The target was the enamine deaminase RidA from Alphaproteobacteria: MTRQVLIPPALRDACVRAGMSPGIVSQTHVFLTGVTGAAPDGAMPESEEAQFHACFNKIGVVLAEADLGLDALVEMTSYHVGLRAHFDLFDRVRLQHLSDPYPAWTAVEVAGLRRHGAVVEIRVIATLA

The starting design was a 92-residue minibinder: RRRRRRSYDDPFEDDDELKDYFYDFLPDDDDDDDDPDDPRDRGNRQYREYFLAALARNGVKGSPEEAYAYIRSMSDEELEELLDQIADAMFR

Modelled complex:
């Protein structure tokens, strides 16, 4: 059985060269790579709020390849640099993008993220319904 | 609009087909056919905005014709490097 990979078509070869899939379907679930708020040109928004919104928007780009929206999320893990300082802001942004039934959510502090300037990285699992 | 269907090895065998594919993702001034409730349309709009930001870093400005001309002028190696940078920023 060959699993379906969710990649914007123009980026398929690039993701294969990088050895990763933005999303991958297994049976009734979709597993997404973690994303930061980096723009396609590599620029990281200086505002933490802009980074939070960008993460959800980028997740939406991957889900759209399967005709899904953020209402399909069933699990979310968020990895933070400075969690206690920005948690209330992240929580408000999260609720602007998500709706009931909410995904199961874990938020954790990490010592650092690979992408320079990132204060959050979000990994999710969605259901195909 | 037609979309190329290929085996997984290389969905973009022809340079002109790849550049035509990018043209389909470029914004146009008449986006009234977008449905904000359809997740596919919302994701496509956001992807186009992210892609245009990457093109702007490479000196291309706004119009679909300018973006198309820029993409057609790139060598295969330049286009691969751009796509690698976009994929890295978006998903890594």
């Amino acid at each position: 059985m060959t699993r379906q990979v969710l990649i914007p078509p123009a980026l398929r070869d690039a993701c294969v060269r990088a050895g990763m899939s933005p999303g991958i379907v297994s049976q009734t679930h979709v597993f997404l790579t973690g994303v930061t708020g980096a723009a396609p040109d590599g620029a990281m928004p200086e505002s933490e709020e802009a980074q939070f919104h960008a993460c959800f928007n980028k997740i939406g780009v991957v889900l759209a390849e399967a005709d899904l929206g953020l209402d399909a999320l069933v699990e979310m893990t968020s990895y933070h640099v400075g969690l206690r300082a920005h948690f209330d802001l992240f929580d408000r942004v999260r609720l602007q993008h998500l709706s009931d039934p909410y995904p199961a959510w874990t938020a954790v502090e990490v010592a650092g993220l690979r992408r320079h300037g990132a204060v959050v990285e979000i990994r999710v699992i969605a259901t195909l319904a | 609009r037609r979309r190329r269907r290929r085996s997984y090895d290389d969905p973009f065998e022809d340079d002109d087909e790849l550049k035509d594919y990018f043209y389909d993702f470029l914004p146009d001034d008449d986006d009234d056919d977008d449905d904000p409730d359809d997740p596919r349309d919302r994701g496509n709009r956001q992807y186009r905005e992210y892609f245009l930001a990457a093109l702007a870093r490479n000196g291309v400005k706004g119009s679909p014709e300018e973006a198309y001309a820029y993409i057609r002028s790139m060598s295969d190696e330049e286009l691969e490097e751009l796509l690698d940078q976009i994929a890295d920023a978006m998903f890594r």

The site combined a largely nonpolar patch of the target, around P8, L11, M20, P22 and V62, with the loop from A38 to G42 and charged residues such as K58, D67, R114 and R115. The binder met it mainly through its third and fifth helices. Every structure and binding effect described here came from computer prediction, not from measurement.

The first step made the replacements E80A, I86V and D88E, and came out ahead in the prediction. The binder's longer E88 kept the salt bridges to target R114 and R115, while A80 made a backbone hydrogen bond to target R17. V86 stayed against target L11 but let go of P40. No single replacement could be credited, and all three entered the running best.

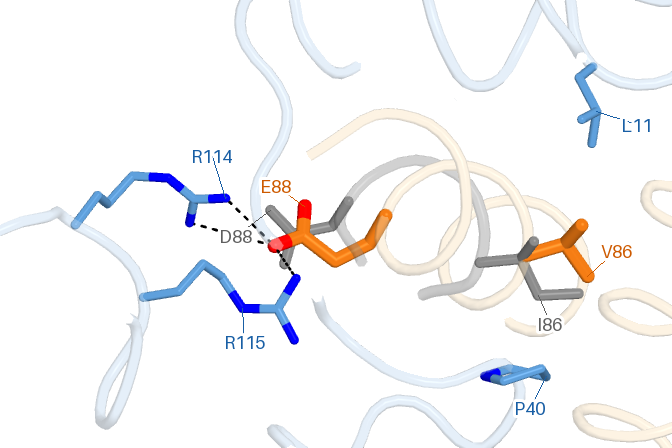
D88E and I86V near target L11, P40, R114 and R115, with old side chains gray, new ones orange and target residues blue. Each close-up shows one of several predicted models, with close polar atoms joined by dashes; the text goes by what most predictions agree on, which may be fewer bonds.

Next came L83I with A89T, a pair predicted to bind more weakly. The binder's I83 still rested on target L11, and T89 kept the backbone hydrogen bond to target K58 while adding contact with G42. These contacts did not explain the setback, and the pair was dropped.

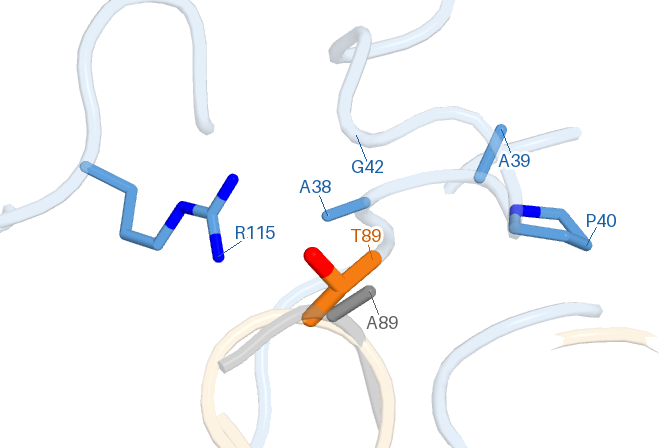
A89T beside target A38, A39, P40 and G42.

Q46R, E88R and M90E together fell far behind in the prediction. The variant could not be placed reliably, so only the old contacts offered clues. Binder Q46 and M90 had both leaned on target V61, an uninviting partner for a charge, and an arginine at binder position 88 would plausibly repel target R114 and R115.

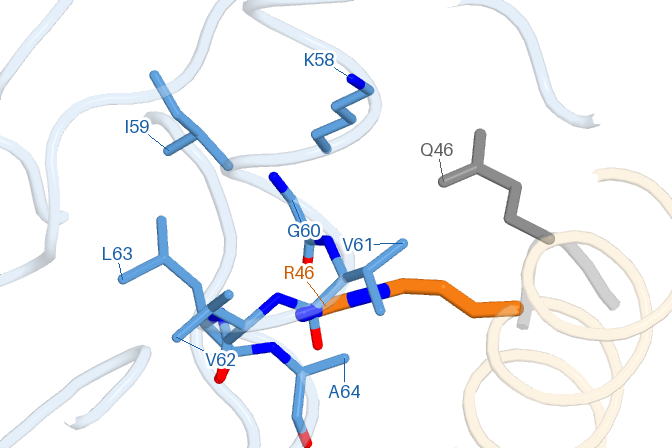
Q46R laid onto the earlier design's pose, near target K58 through A64.

With F25L, Y50R and R92Y, predicted binding was again much weaker, and the binder's position was uncertain. Its F25 had made no lasting contact, but Y50 had lain against target A39, P40 and K58, and R92 had hydrogen-bonded through the backbone with target T36. Trading a ring for a positive charge beside the target's lysine was one possible cause.

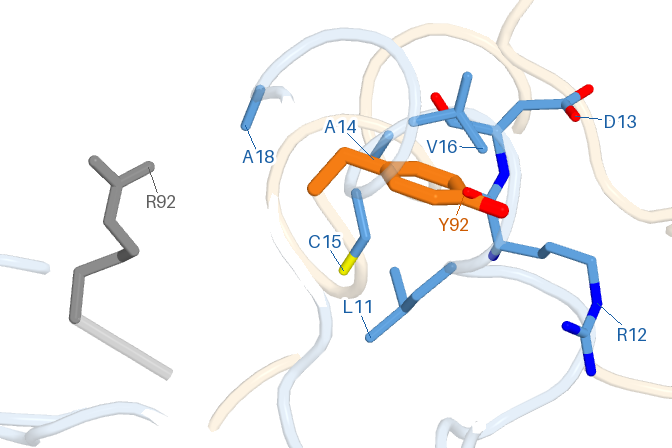
R92Y laid onto the earlier design's pose, with target L11 through V16 and A18.

The step combining E49Y, R57K and R92K came out behind in the prediction. The binder's Y49 lost the contact that glutamate had made with target P40, and K92 formed a backbone hydrogen bond to target R114 instead of T36. K57 preserved the bond to the backbone of target D41, making it a less likely culprit.

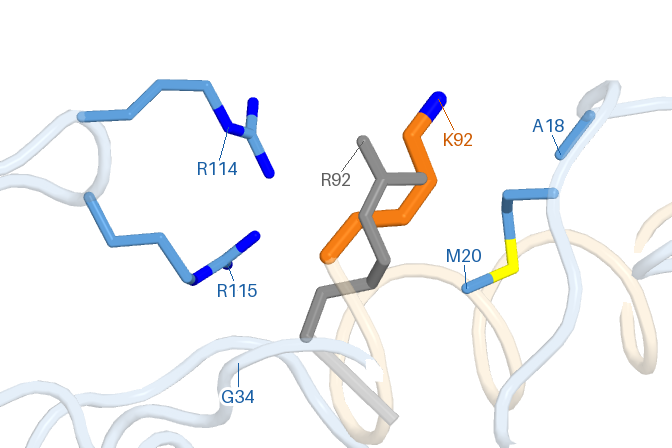
R92K among target A18, M20, G34, R114 and R115.

D9V, F22L and Y47L gave a design predicted to bind more tightly. The binder's V9 gained a backbone hydrogen bond to target R12, and nearby F12 settled against target P9. L22 only grazed target A10, as phenylalanine had, while L47 kept target P8 but gave up L11. A better seated N-terminal loop may have helped. All three joined the running best.

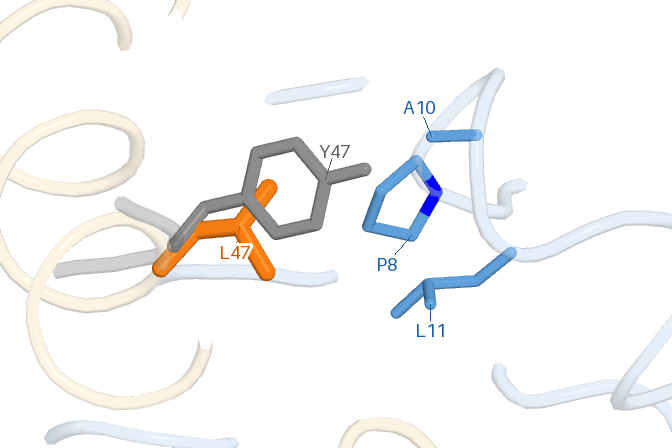
Y47L next to target P8, A10 and L11.

V86A with F91M landed far behind in the prediction. Shortened to alanine, binder position 86 hardly reached target L11. The binder's M91 touched target C15, M20 and P22 but lost P8 and V62, suggesting that a flexible chain filled this nonpolar pocket less well than a broad ring.

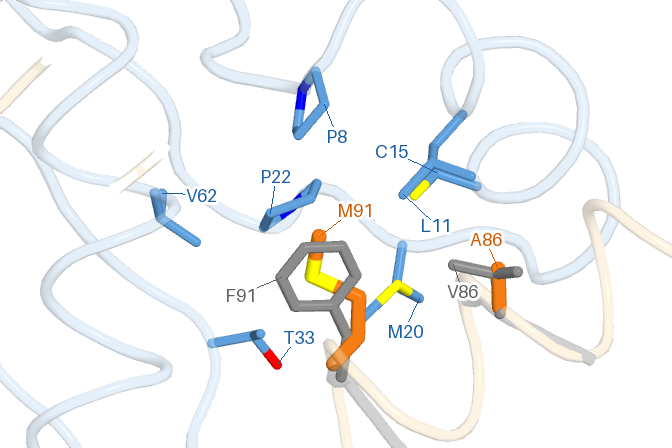
F91M and V86A amid target P8, L11, C15, M20, P22 and V62.

The replacements Y21H, A87D and A89G were predicted to bind far more weakly, and yielded no trustworthy arrangement of the complex. Binder Y21 had covered target P9 and A10, and A87 had sat close to target L11, A14 and C15, poor surroundings for a carboxylate. Glycine could also have loosened the binder's fifth helix where it hydrogen-bonded to target K58.

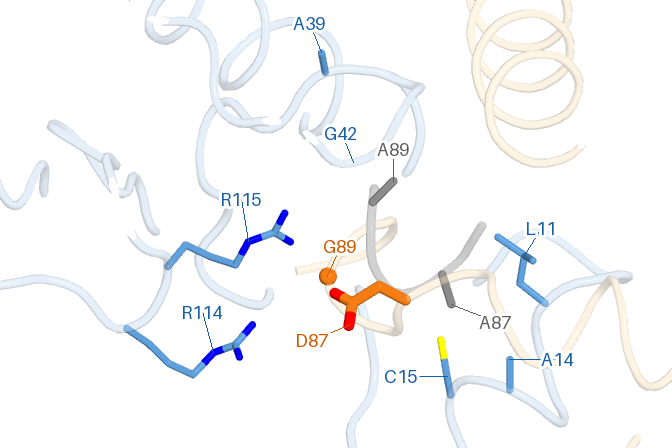
A89G and A87D laid onto the earlier design's pose, near target L11, A14, C15, A39 and G42.

Pairing F51Q with E88I put the design far behind in the prediction. The binder's Q51 lost the ring's light contact with target A10 and L11. I88 retained the backbone hydrogen bond to target R115 but could form no salt bridge with it or R114. This step could not separate the two losses.

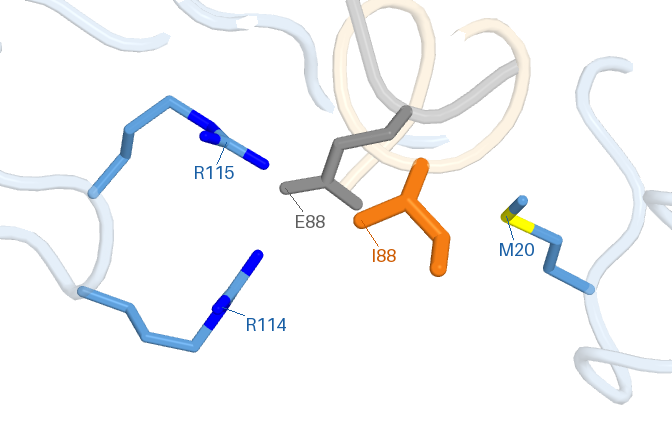
E88I beside target M20, R114 and R115.

For Q46M and F91Q, the prediction was much weaker binding. Binder M46 kept target N57 and V61 and added K58. The binder's Q91, however, abandoned target P8, C15, P22 and V62, touching M20 and making a backbone hydrogen bond to R115. As with methionine earlier, removing the ring seemed to leave the pocket poorly filled.

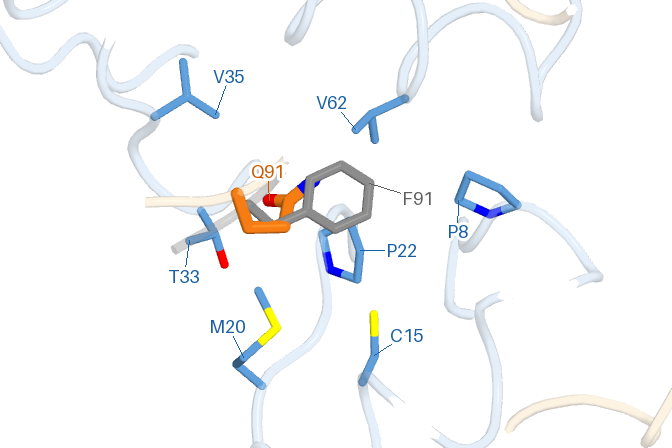
F91Q with target P8, C15, M20, P22 and V62.

V9L, Y50D and E88D came out behind in the prediction. The binder's L9 no longer bonded to target R12, while D88 kept both arginine partners. Binder D50 touched only target P40, giving up A39, K58 and the hydrogen bond to the A38 backbone. A short, charged side chain was probably a poor cover for that loop.

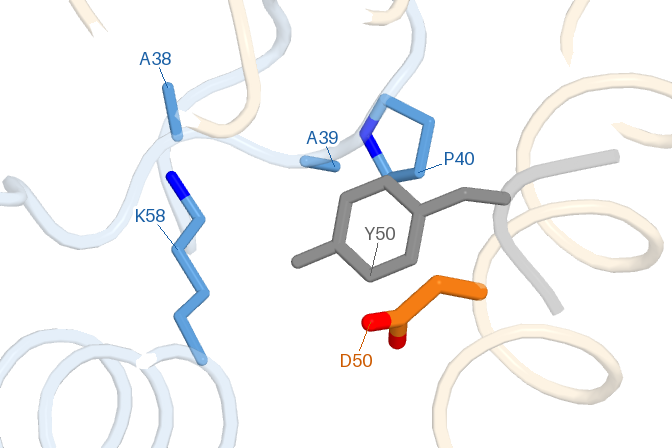
Y50D facing target A38, A39, P40 and K58.

Y50H, R57Y and M90A left predicted binding about level. The binder's H50 lay against target P40 and hydrogen-bonded to its backbone, so a smaller ring apparently served. Binder Y57 lost the bond to target D41, and A90 lost target V61 and only brushed K58, suggesting that neither original side chain was essential. The running best stayed unchanged.

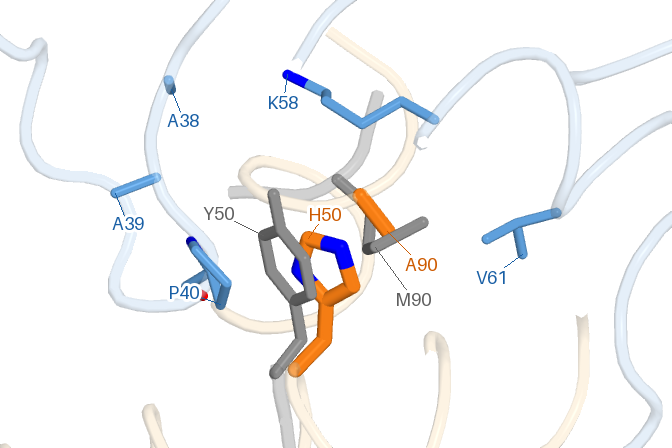
Y50H and M90A near target A38, A39, P40, K58 and V61.

Q46V with A89T moved ahead in the prediction. Binder V46 offered target N57 and V61 a compact nonpolar surface, and T89 reached target A38 while keeping its backbone bond to K58. Binder L47 also gained target V61, and F91 gained target T33. Since A89T had earlier fallen behind alongside L83I, its value may have depended on context, or its partners may have decided both outcomes. Both replacements were carried forward.

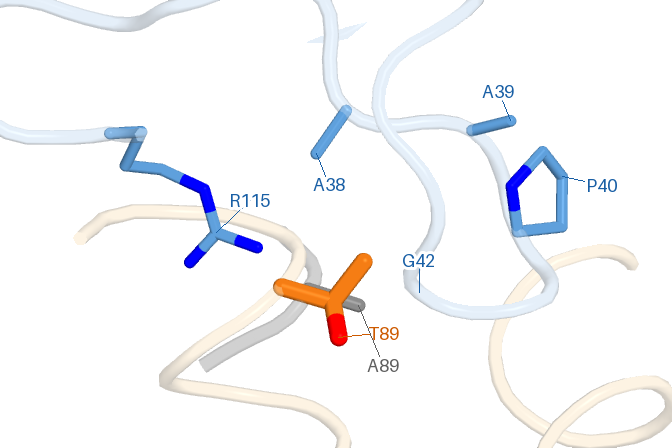
A89T with target A38, A39, P40, G42 and R115.

The step with Y21W, R40K and L47A was predicted to bind more weakly. Binder W21 still covered target P9 and A10, but A47 no longer reached target P8. The binder's K40 merely touched target A64, whereas arginine had hydrogen-bonded to that backbone and formed salt bridges with E65 and D67. Arginine's forked tip can engage several partners at once, which may explain why charge alone did not preserve them.

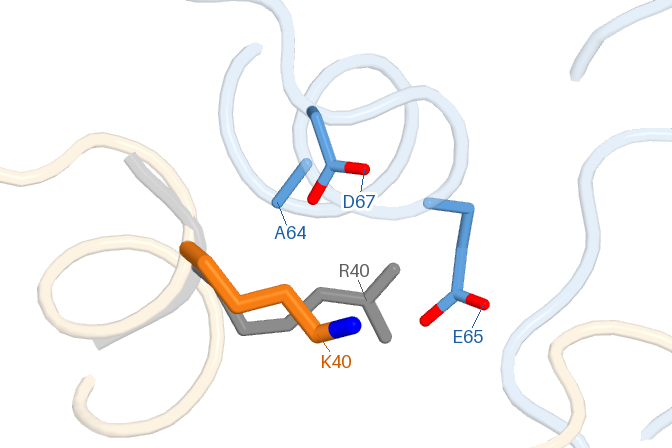
R40K opposite target A64, E65 and D67.

G43L, Y50E and F51L finished far behind in the prediction. Binder L43 pressed against target V61 and A64, while binder P39 lost target L68 and G69, perhaps because the added bulk shifted the helix. The binder's E50, like aspartate before it, kept only target P40, and L51 lost target L11.

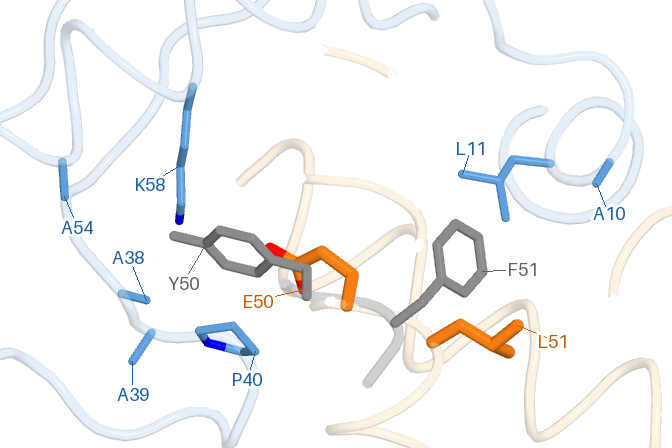
Y50E and F51L near target A10, L11, A38, A39, P40 and K58.

P39V and Y70A made little difference to the prediction and were not kept. Binder V39 touched target D67 and L68 where proline had touched L68 and G69, apparently an even trade. Binder position 70 had no regular contact with the target before or after.

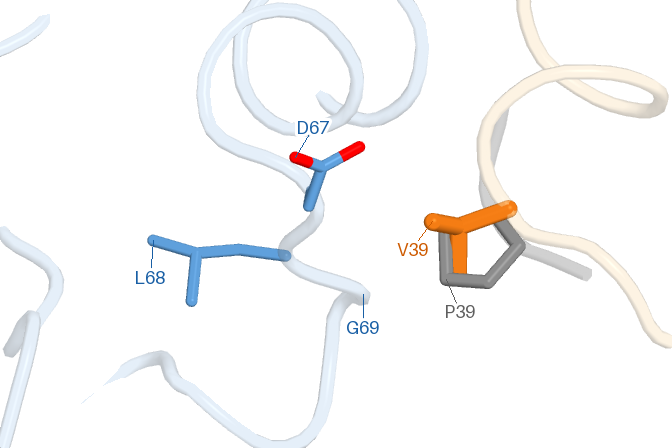
P39V beside target D67, L68 and G69.

Y50F, R57K and E88A also came out about even in the prediction, leaving the running best in place. Binder F50 kept target A39, P40 and K58 without the hydrogen bond to A38, implying that the ring mattered more than the hydroxyl. Binder K57 still bonded to the target D41 backbone. The binder's A88 lost both salt bridges, so these looked dispensable here, and the earlier large drop with E88I may have owed more to F51Q or to isoleucine's branched shape.

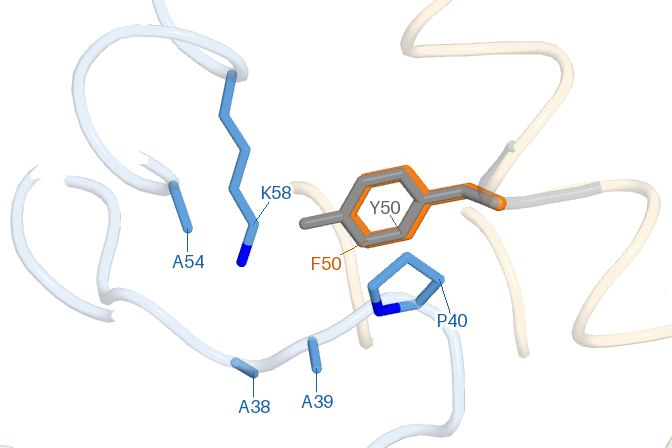
Y50F against target A38, A39, P40 and K58.

The best design overall carried D9V, F22L, Q46V, Y47L, E80A, I86V, D88E and A89T. It was predicted to bind far more tightly than the start, with a confidently modelled interface.

Its sequence was: RRRRRRSYVDPFEDDDELKDYLYDFLPDDDDDDDDPDDPRDRGNRVLREYFLAALARNGVKGSPEEAYAYIRSMSDEELAELLDQVAETMFR

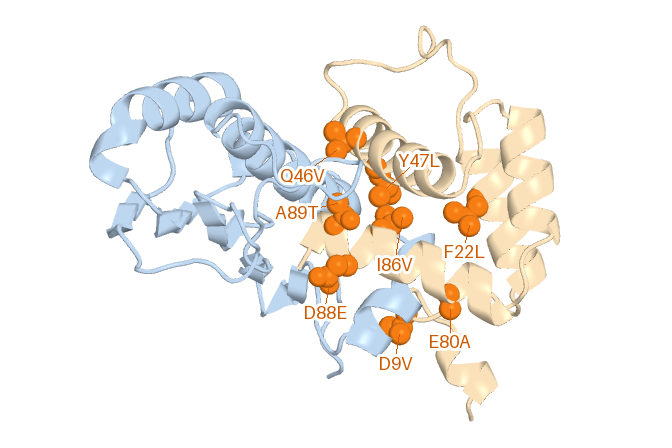
The whole final complex, with the target pale blue, the binder pale orange and side chains that differ from the start as orange spheres.

Because replacements always came in groups, the lessons remained inferences. The predictions favored phenylalanine at binder position 91, filling the target pocket of P8, C15, M20, P22 and V62, and a ring at binder position 50, whether tyrosine, phenylalanine or histidine, over target P40. They favored nonpolar cover for target L11 from binder F51, L83 and V86, and for target P8 and V61 from binder V46 and L47. At the edges, they favored binder Y21 over target P9 and A10, and binder R40 facing target E65 and D67. Glutamate at binder position 88 suited target R114 and R115, though alanine was tolerated, and binder positions 39 and 57 allowed some variety.

The changes to avoid were those found in designs that fell behind in the prediction: removing the ring at binder position 51 or 91, placing a charge at 50, adding bulk at 43, putting aspartate at 87, or setting an arginine at 88 against the target's own.